Substitutions in an antibody Fv against a PAAR domain-containing protein

The target was a PAAR domain-containing protein from Cupriavidus.

Target sequence: MKSPIRLGDALEYGGQVTSASPTMKFMSRPLARKGDSALCARHGSTTIAEGNGAFPDQDGRPVAMHHHRCACGCRLISSLQNVHIA

Starting Fv, numbered sequentially along the heavy (H:) and light (L:) chains: VH: EVQLVESGGGLVQPGGSLRLSCAASGFTFSIYDMHWVRQAPGKGLEWVASIDNPRGSTYYADSVKGRFTISADTSKNTAYLQMNSLRAEDTAVYYCARDAEDRGDPSGYWGQGTLVTVSS VL: DIQMTQSPSSLSASVGDRVTITCRASQSIFIGLAWYQQKPGKAPKLLIYSASSLQSGVPSRFSGSRSGTDFTLTISSLQPEDFATYYCQQDLSLPWTFGQGTKVEIK

This is the structural model for those sequences.
């Protein structure tokens, strides 16, 4: 399983995720989902277009994972690099 | 050395109030979420409230909404739980817990607890 | 809310036994699962965080594993000081939720 995207995580050409789950966090930062907002440095305001359907938040929205794309086409970059995922 | 020291517990009548404190040391308080978890005598563990220190958001279990208020004072490295309109079912040991943070300590930490007894 | 179903509720074992305790989450919690040990009159002590990471100062006979939404705590060779109640906890979603506990007793 790839690392999840969290609030404030980057887009590949700059920018950051700007909204996230009200109830799900990992390591003190809220998890971002398909449909959450982002600001892309190249394309301006956008939304997260992809998520892991096997990993929904409590209102059924799939959690976005490392390298999932926004509607503008840019990839999301997870800030979770040193966490062991079994 | 990480320390979390809860205080402010005691005996109180139904309808009364108490304020719990959680004095923290040994870590950068402002980047960690803080939580209160309680355990009634002979029972399991129940989450009560959380504060997102970096962002200021607060969260409550349905059983305490409108009666309890979590807060933090980052200048004193202290989290608080203001408990109003106390009921017999609020009787428990109250633990303060620090969440994990990948920029710091990725494991949680719990204090030793403070007993709140709500009884006539 | 995410339910944590812990089993068994209790078990009896001898010193030296391999002990396995399981928790199942009602939906995906990623690796957001912790295991605690609690002795009477004491605070819960963190053993395992992030499903499989051993907390500092915890003996290596304790281990955690994950398969999907199924999580396992294993004590490879039970010691006298390991007789306690064990809890799992998901810490991914608020409200935090805990298993009901497993009491490990001397046989």
């Amino acid at each position: 399983m790839k690392s999840p995207i969290r609030l404030g995580d980057a887009l590949e050409y700059g920018g950051q995720v700007t909204s996230a789950s009200p109830t799900m966090k990992f390591m003190s930062r809220p998890l971002a989902r398909k449909g959450d907002s982002a600001l892309c440095a190249r394309h301006g305001s956008t939304t997260i277009a992809e998520g892991n359907g096997a990993f929904p938040d409590q209102d059924g929205r799939p959690v976005a994972m490392h390298h999932h794309r926004c509607a503008c086409g840019c990839r999301l970059i997870s800030s979770l690099q040193n966490v062991h995922i079994a | 050395e990480v320390q979390l020291v809860e205080s402010g517990g005691g005996l109180v009548q139904p309808g009364g109030s108490l304020r719990l404190s959680c004095a923290a040391s040994g870590f950068t308080f402002s980047i960690y979420d803080m939580h209160w978890v309680r355990q009634a005598p002979g029972k399991g563990l129940e989450w009560v409230a959380s504060i997102d220190n970096p962002r200021g958001s607060t969260y409550y279990a349905d059983s305490v909404k409108g009666r309890f208020t979590i807060s933090a004072d980052t200048s004193k490295n202290t989290a608080y739980l203001q408990m109003n309109s106390l009921r017999a079912e609020d009787t428990a040991v109250y633990y303060c817990a620090r969440d994990a943070e990948d920029r710091g300590d990725p494991s949680g930490y719990w204090g030793q607890g403070t007993l709140v007894t709500v009884s006539s | 809310d995410i339910q944590m179903t812990q089993s068994p509720s209790s078990l009896s074992a001898s010193v030296g036994d391999r002990v396995t305790i399981t928790c199942r989450a009602s939906q995906s919690i990623f690796i957001g699962l912790a295991w605690y040990q609690q002795k009477p009159g004491k605070a819960p002590k963190l053993l395992i965080y992030s499903a499989s990471s051993l907390q500092s100062g915890v003996p290596s006979r304790f281990s955690g594993s994950r398969s999907g939404t199924d999580f396992t705590l294993t004590i490879s060779s039970l010691q006298p000081e390991d007789f306690a109640t064990y809890y799992c906890q998901q810490d991914l979603s608020l409200p935090w939720t805990f298993g009901q506990g497993t009491k490990v007793e001397i046989k």

All structures and binding outcomes here were predicted by computation, and none was measured.

Round 1 tried L:S28F in CDR-L1, where the serine rested against target Phe55. The effect was a tighter predicted hold on the target, and the variant became the incumbent, the best design so far. The phenylalanine kept Phe55 and also reached target Met1. A larger, less polar side chain probably covered this greasy patch better.

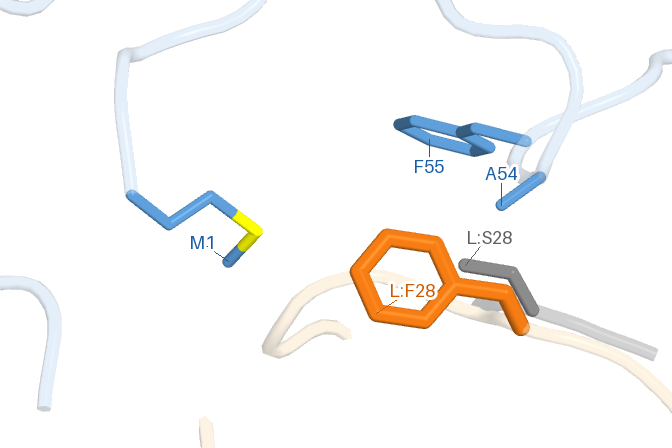
L:S28F beside target Met1, Ala54 and Phe55, with the old side chain gray, the new one orange and target residues blue. Here and below, any dashes link polar atoms that lie close in one sampled model; the text goes by what most predictions agree on, which may be fewer bonds.

Round 2 combined H:D102E/L:L92I. In CDR-H3, H:Asp102 formed a salt bridge with target Arg6 and touched Met27 and Leu80. In CDR-L3, L:Leu92 packed against target Met24, Phe26 and Phe55, with a backbone hydrogen bond to Lys25. Placed in the incumbent, the pair shifted predicted binding favorably and was carried forward. H:Glu102 traded the old contacts for a salt bridge with target Arg29, while L:Ile92 kept the leucine's and added Leu31. Better hydrophobic fit may have helped, but neither substitution was tested alone.

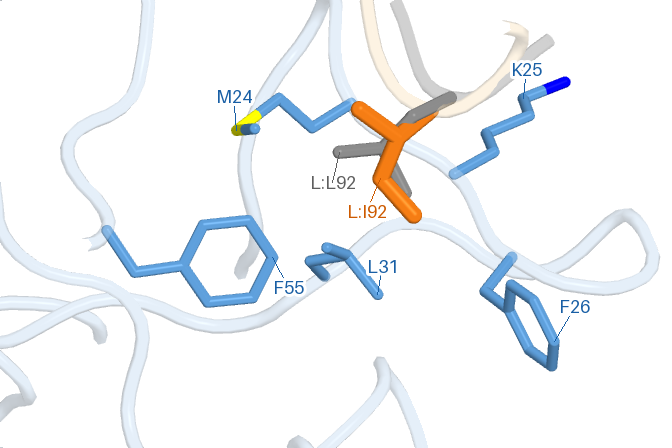
L:L92I among target Met24, Lys25, Phe26, Leu31 and Phe55.

Round 3 introduced H:A100D in CDR-H3, where the alanine's backbone hydrogen-bonded to target Ser28. By prediction, the variant plausibly bound about the same, so the incumbent stayed. The aspartate added hydrogen bonds to Ser28 and touched target Met27, but H:Glu102 lost its salt bridge. These changes may have cancelled.

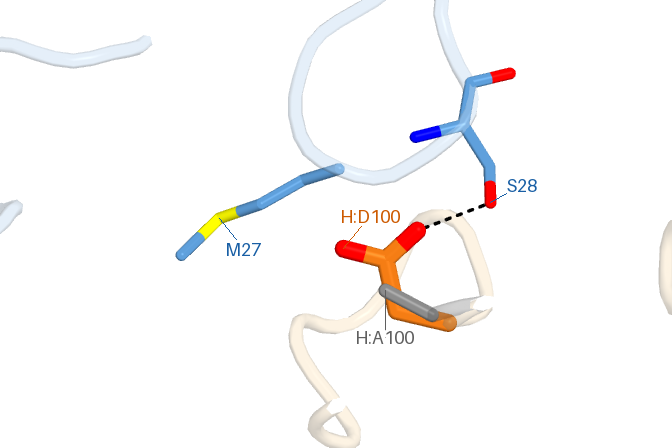
H:A100D beside target Met27 and Ser28.

Round 4 tried L:F30V in CDR-L1, where the ring contacted target Met1, Ser3, Pro4, Phe26, Phe55 and Ile85. Predicted binding by the variant trailed far behind the incumbent's, and it was dropped. Valine retained only Phe55 and Ile85. Although hydrophobic, it was probably too small to fill the space among these residues.

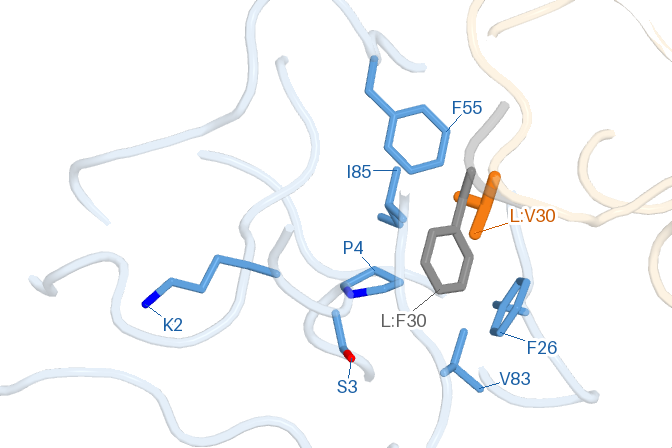
L:F30V with target Ser3, Pro4, Phe26, Phe55 and Ile85.

Round 5 moved one position along with L:I31Y, replacing an isoleucine that lay against target Phe26. Under this substitution, predicted affinity hardly moved, and the isoleucine was kept. Tyrosine preserved that contact and reached target Met1, suggesting that there was room for a ring but little to gain from one.

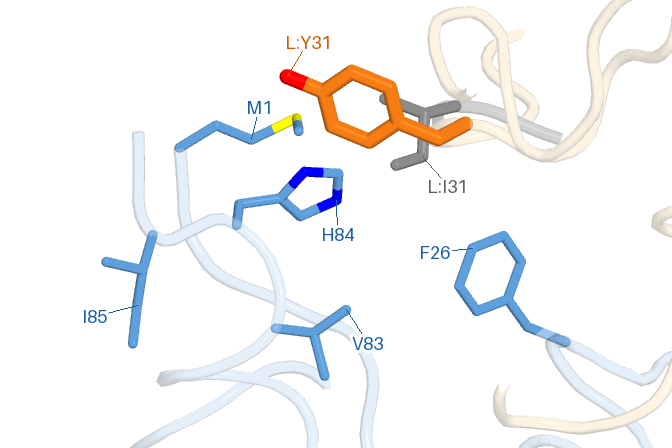
L:I31Y near target Met1, Phe26 and Ile85.

Round 6 paired H:D33E/L:I92Y. H:Asp33, in CDR-H1, formed a salt bridge with target Lys25, while L:Ile92 bonded to that lysine's backbone and packed against Met24, Phe26, Leu31 and Phe55. The model suggested that the pair left affinity far lower than before, and it was discarded. The variant could not be placed reliably on the target, so its contacts were unknown. Tyrosine may have crowded the hydrophobic site, or the longer acid may have fitted poorly; the round could not separate the two.

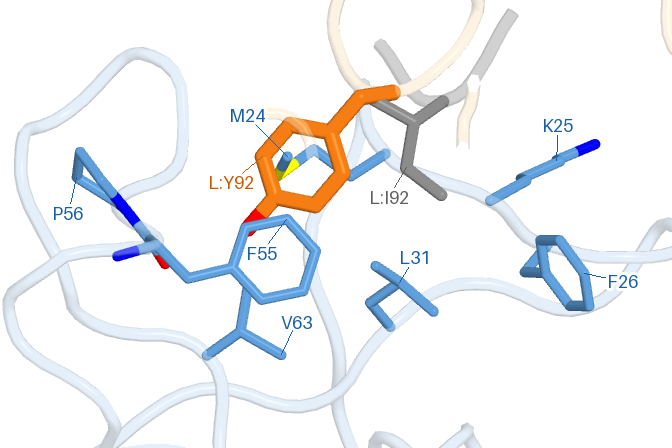
L:I92Y laid onto the incumbent's pose, among target Met24, Lys25, Phe26, Leu31 and Phe55.

Round 7 tested H:D33N/H:Y59W. H:Asp33 paired with target Lys25, and H:Tyr59, in CDR-H2, leaned on target Pro22 and hydrogen-bonded to its backbone. The predicted hold was neither clearly tighter nor looser, and the incumbent stood. H:Asn33 only grazed target Lys25 and Ser28, and H:Trp59 only brushed Pro22, Thr23 and Lys25. The lost bonds apparently mattered little, perhaps because polar contacts compete with water.

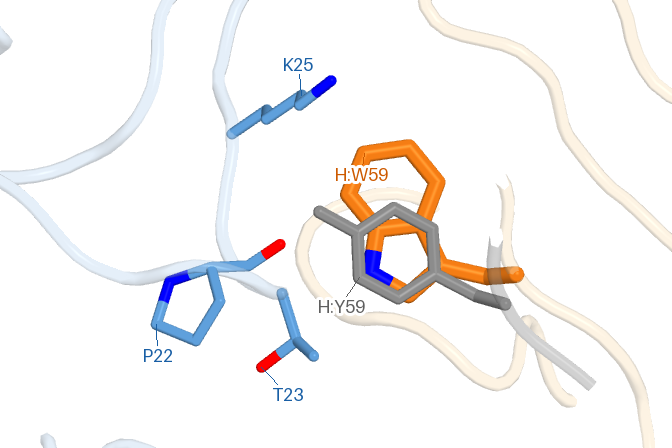
H:Y59W near target Pro22, Thr23 and Lys25.

Round 8 made L:P95L in CDR-L3, where the proline had no consistent contact with the target. In the incumbent, this shifted computed binding favorably, and the variant took its place. Leucine packed against target Thr23 and Gln58. Elsewhere, H:Arg55 gained hydrogen bonds to the target backbone at Ser21 and Pro22, while L:Ile92 and L:Ser93 lost touch with Met24. The benefit may have come from the new packing, or from the loop resettling without proline's constraint.

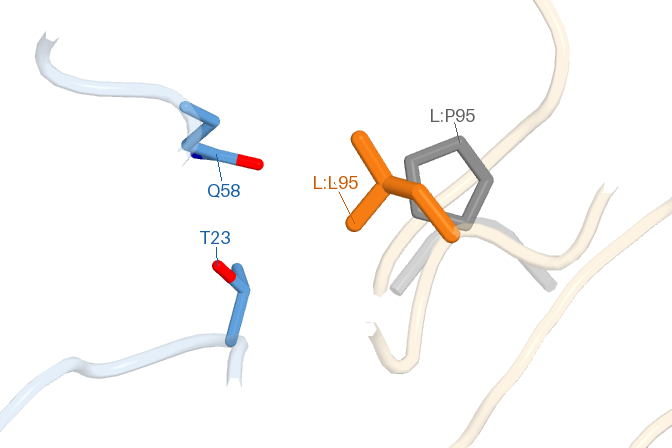
L:P95L beside target Thr23 and Gln58.

Round 9 tried L:F28I. The phenylalanine now lay against target Met1, Ala54 and Phe55, with a backbone hydrogen bond to Ala54. The modelled variant plausibly bound about as well as the incumbent and was not adopted. Isoleucine reproduced all these contacts, so an aromatic ring seemed unnecessary here.

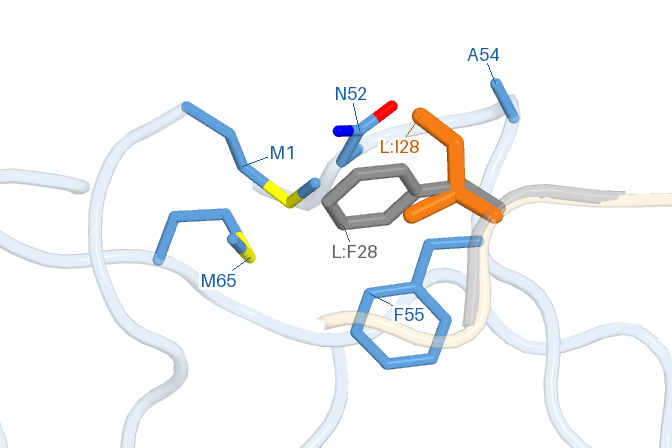
L:F28I with target Met1, Ala54 and Phe55.

Round 10 tested H:Y59H, replacing a tyrosine that hydrogen-bonded to the backbone of target Pro22 and touched Thr23. Predicted binding resembled that of the incumbent, which was retained. The shorter histidine kept Thr23 but lost the hydrogen bond, again suggesting that this bond contributed little.

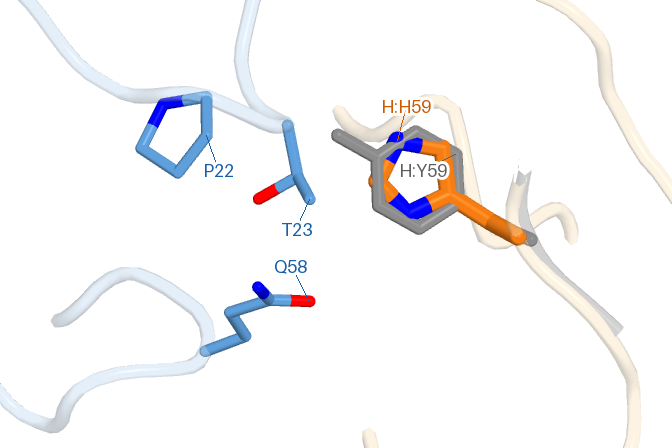
H:Y59H near target Pro22 and Thr23.

Round 11 repeated L:F30V, now alongside L:Leu95, with the ring contacting target Ser3, Pro4, Phe26, Phe55 and Ile85. Under this substitution, predicted affinity moved sharply downward, and phenylalanine stayed. Valine again reached only Phe55 and Ile85. H:Glu102 gained a salt bridge with target Arg6 and a contact with Met27, which apparently could not make up for the lost packing.

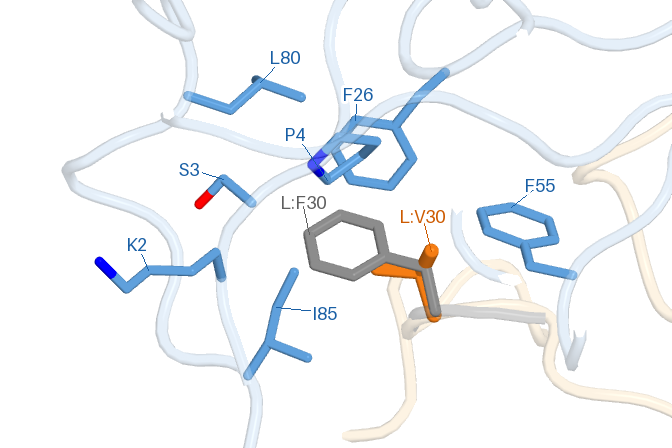
L:F30V with target Ser3, Pro4, Phe26, Phe55 and Ile85.

Round 12 tried L:F28L, at the ring covering target Met1, Ala54 and Phe55. The model suggested that affinity remained about where it was, and the incumbent was unchanged. Leucine kept that packing and the backbone bond to Ala54. Hydrophobic bulk seemed to matter more here than exact shape.

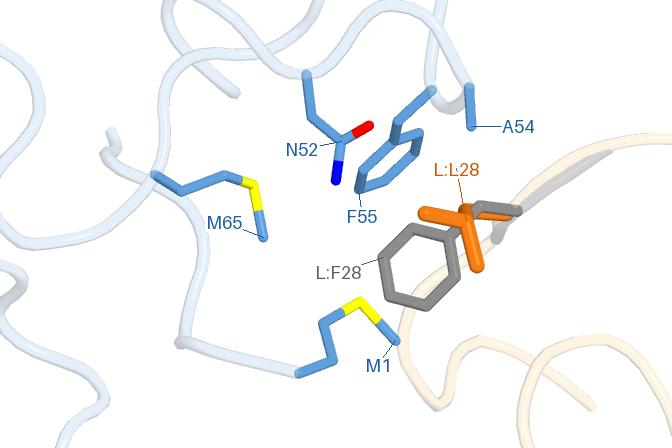
L:F28L with target Met1, Ala54 and Phe55.

Round 13 combined L:F28Y/L:I92N. L:Phe28 covered target Met1, Ala54 and Phe55, while L:Ile92 packed against Phe26, Leu31 and Phe55. The effect was a much looser predicted hold, and the pair was rejected. L:Tyr28 kept the phenylalanine's contacts. L:Asn92 preserved the backbone bond to target Lys25 and still touched Phe55, but lost Phe26 and Leu31. A polar amide probably suited these nonpolar neighbors poorly, though the pair alone could not establish that.

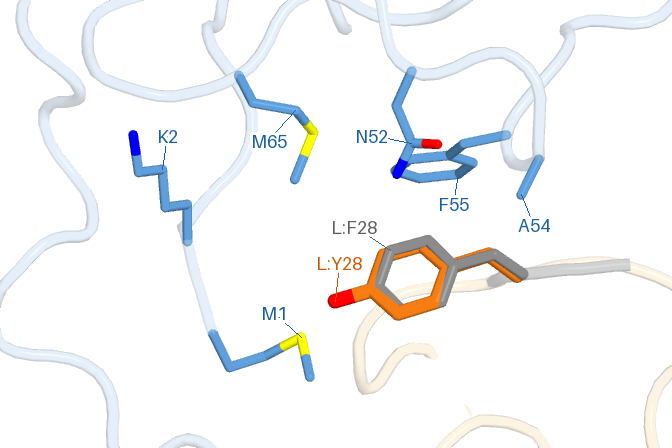
L:F28Y, made together with L:I92N, near target Met1, Ala54 and Phe55.

Round 14 tested L:F28Y alone, against the same patch of target Met1, Ala54 and Phe55. Placed in the incumbent, it left predicted binding roughly where it was and was not kept. Tyrosine held on to Ala54 and Phe55, though not Met1. This tolerance pointed to L:I92N as the likely cause of the loss in round 13.

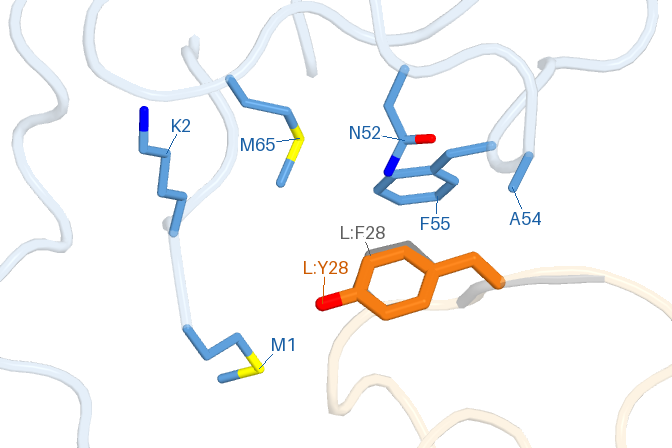
L:F28Y alone, near target Met1, Ala54 and Phe55.

Round 15 made H:D52N in CDR-H2, where the aspartate formed a salt bridge with target Lys25. By prediction, the variant plausibly bound about the same, and the incumbent remained. Asparagine made no lasting contact, but H:Asp99 took up a salt bridge with Lys25. H:Arg55 lost some target contacts along with its closeness to the like-charged lysine. The replacement acid and reduced repulsion may have offset the losses.

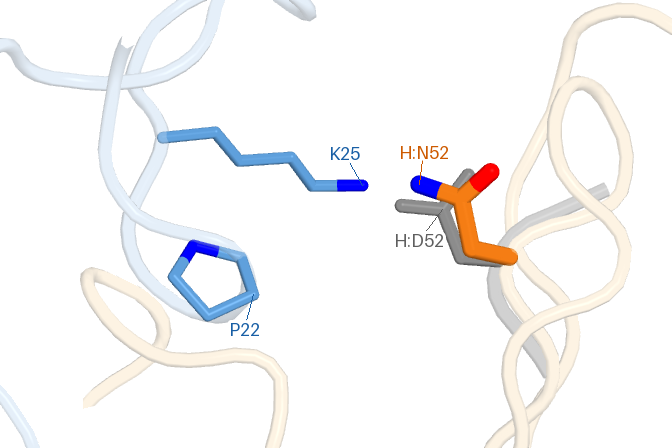
H:D52N near target Pro22 and Lys25.

The best design overall was the incumbent from round 8, carrying H:D102E/L:S28F/L:L92I/L:P95L. It was predicted to bind far better than the starting Fv, with a confidently modelled interface.

Final sequence: VH: EVQLVESGGGLVQPGGSLRLSCAASGFTFSIYDMHWVRQAPGKGLEWVASIDNPRGSTYYADSVKGRFTISADTSKNTAYLQMNSLRAEDTAVYYCARDAEERGDPSGYWGQGTLVTVSS VL: DIQMTQSPSSLSASVGDRVTITCRASQFIFIGLAWYQQKPGKAPKLLIYSASSLQSGVPSRFSGSRSGTDFTLTISSLQPEDFATYYCQQDISLLWTFGQGTKVEIK

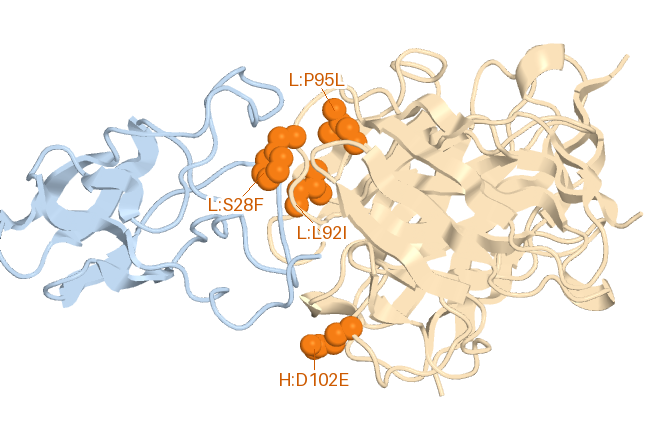
The whole final complex, with the target pale blue, the binder pale orange and side chains that differ from the start as orange spheres.

The predictions favored light-chain hydrophobic packing around target Phe26 and Phe55. L:30 did far better with phenylalanine than with the small valine. L:92 suited an aliphatic side chain such as isoleucine, while variants carrying asparagine or tyrosine there, each with a second substitution, fared much worse. L:28 preferred hydrophobic bulk to serine, with phenylalanine, isoleucine, leucine and tyrosine about equal. L:31 accepted isoleucine or tyrosine, and L:95 favored leucine over proline beside target Thr23 and Gln58. Backbone hydrogen bonds from L:28, L:92 and L:94 to target Ala54, Lys25 and Thr23 accompanied this packing.

The heavy chain's polar contacts appeared more forgiving. H:Asp33 and H:Asp52 paired with target Lys25, but variants neutralizing one or the other held level, as did those changing H:59 or adding hydrogen bonds at H:100. H:Glu102 kept no steady contact in the final model. The predictions argued chiefly against shrinking L:30, making L:92 polar and, less certainly, enlarging L:92 or lengthening the acid at H:33.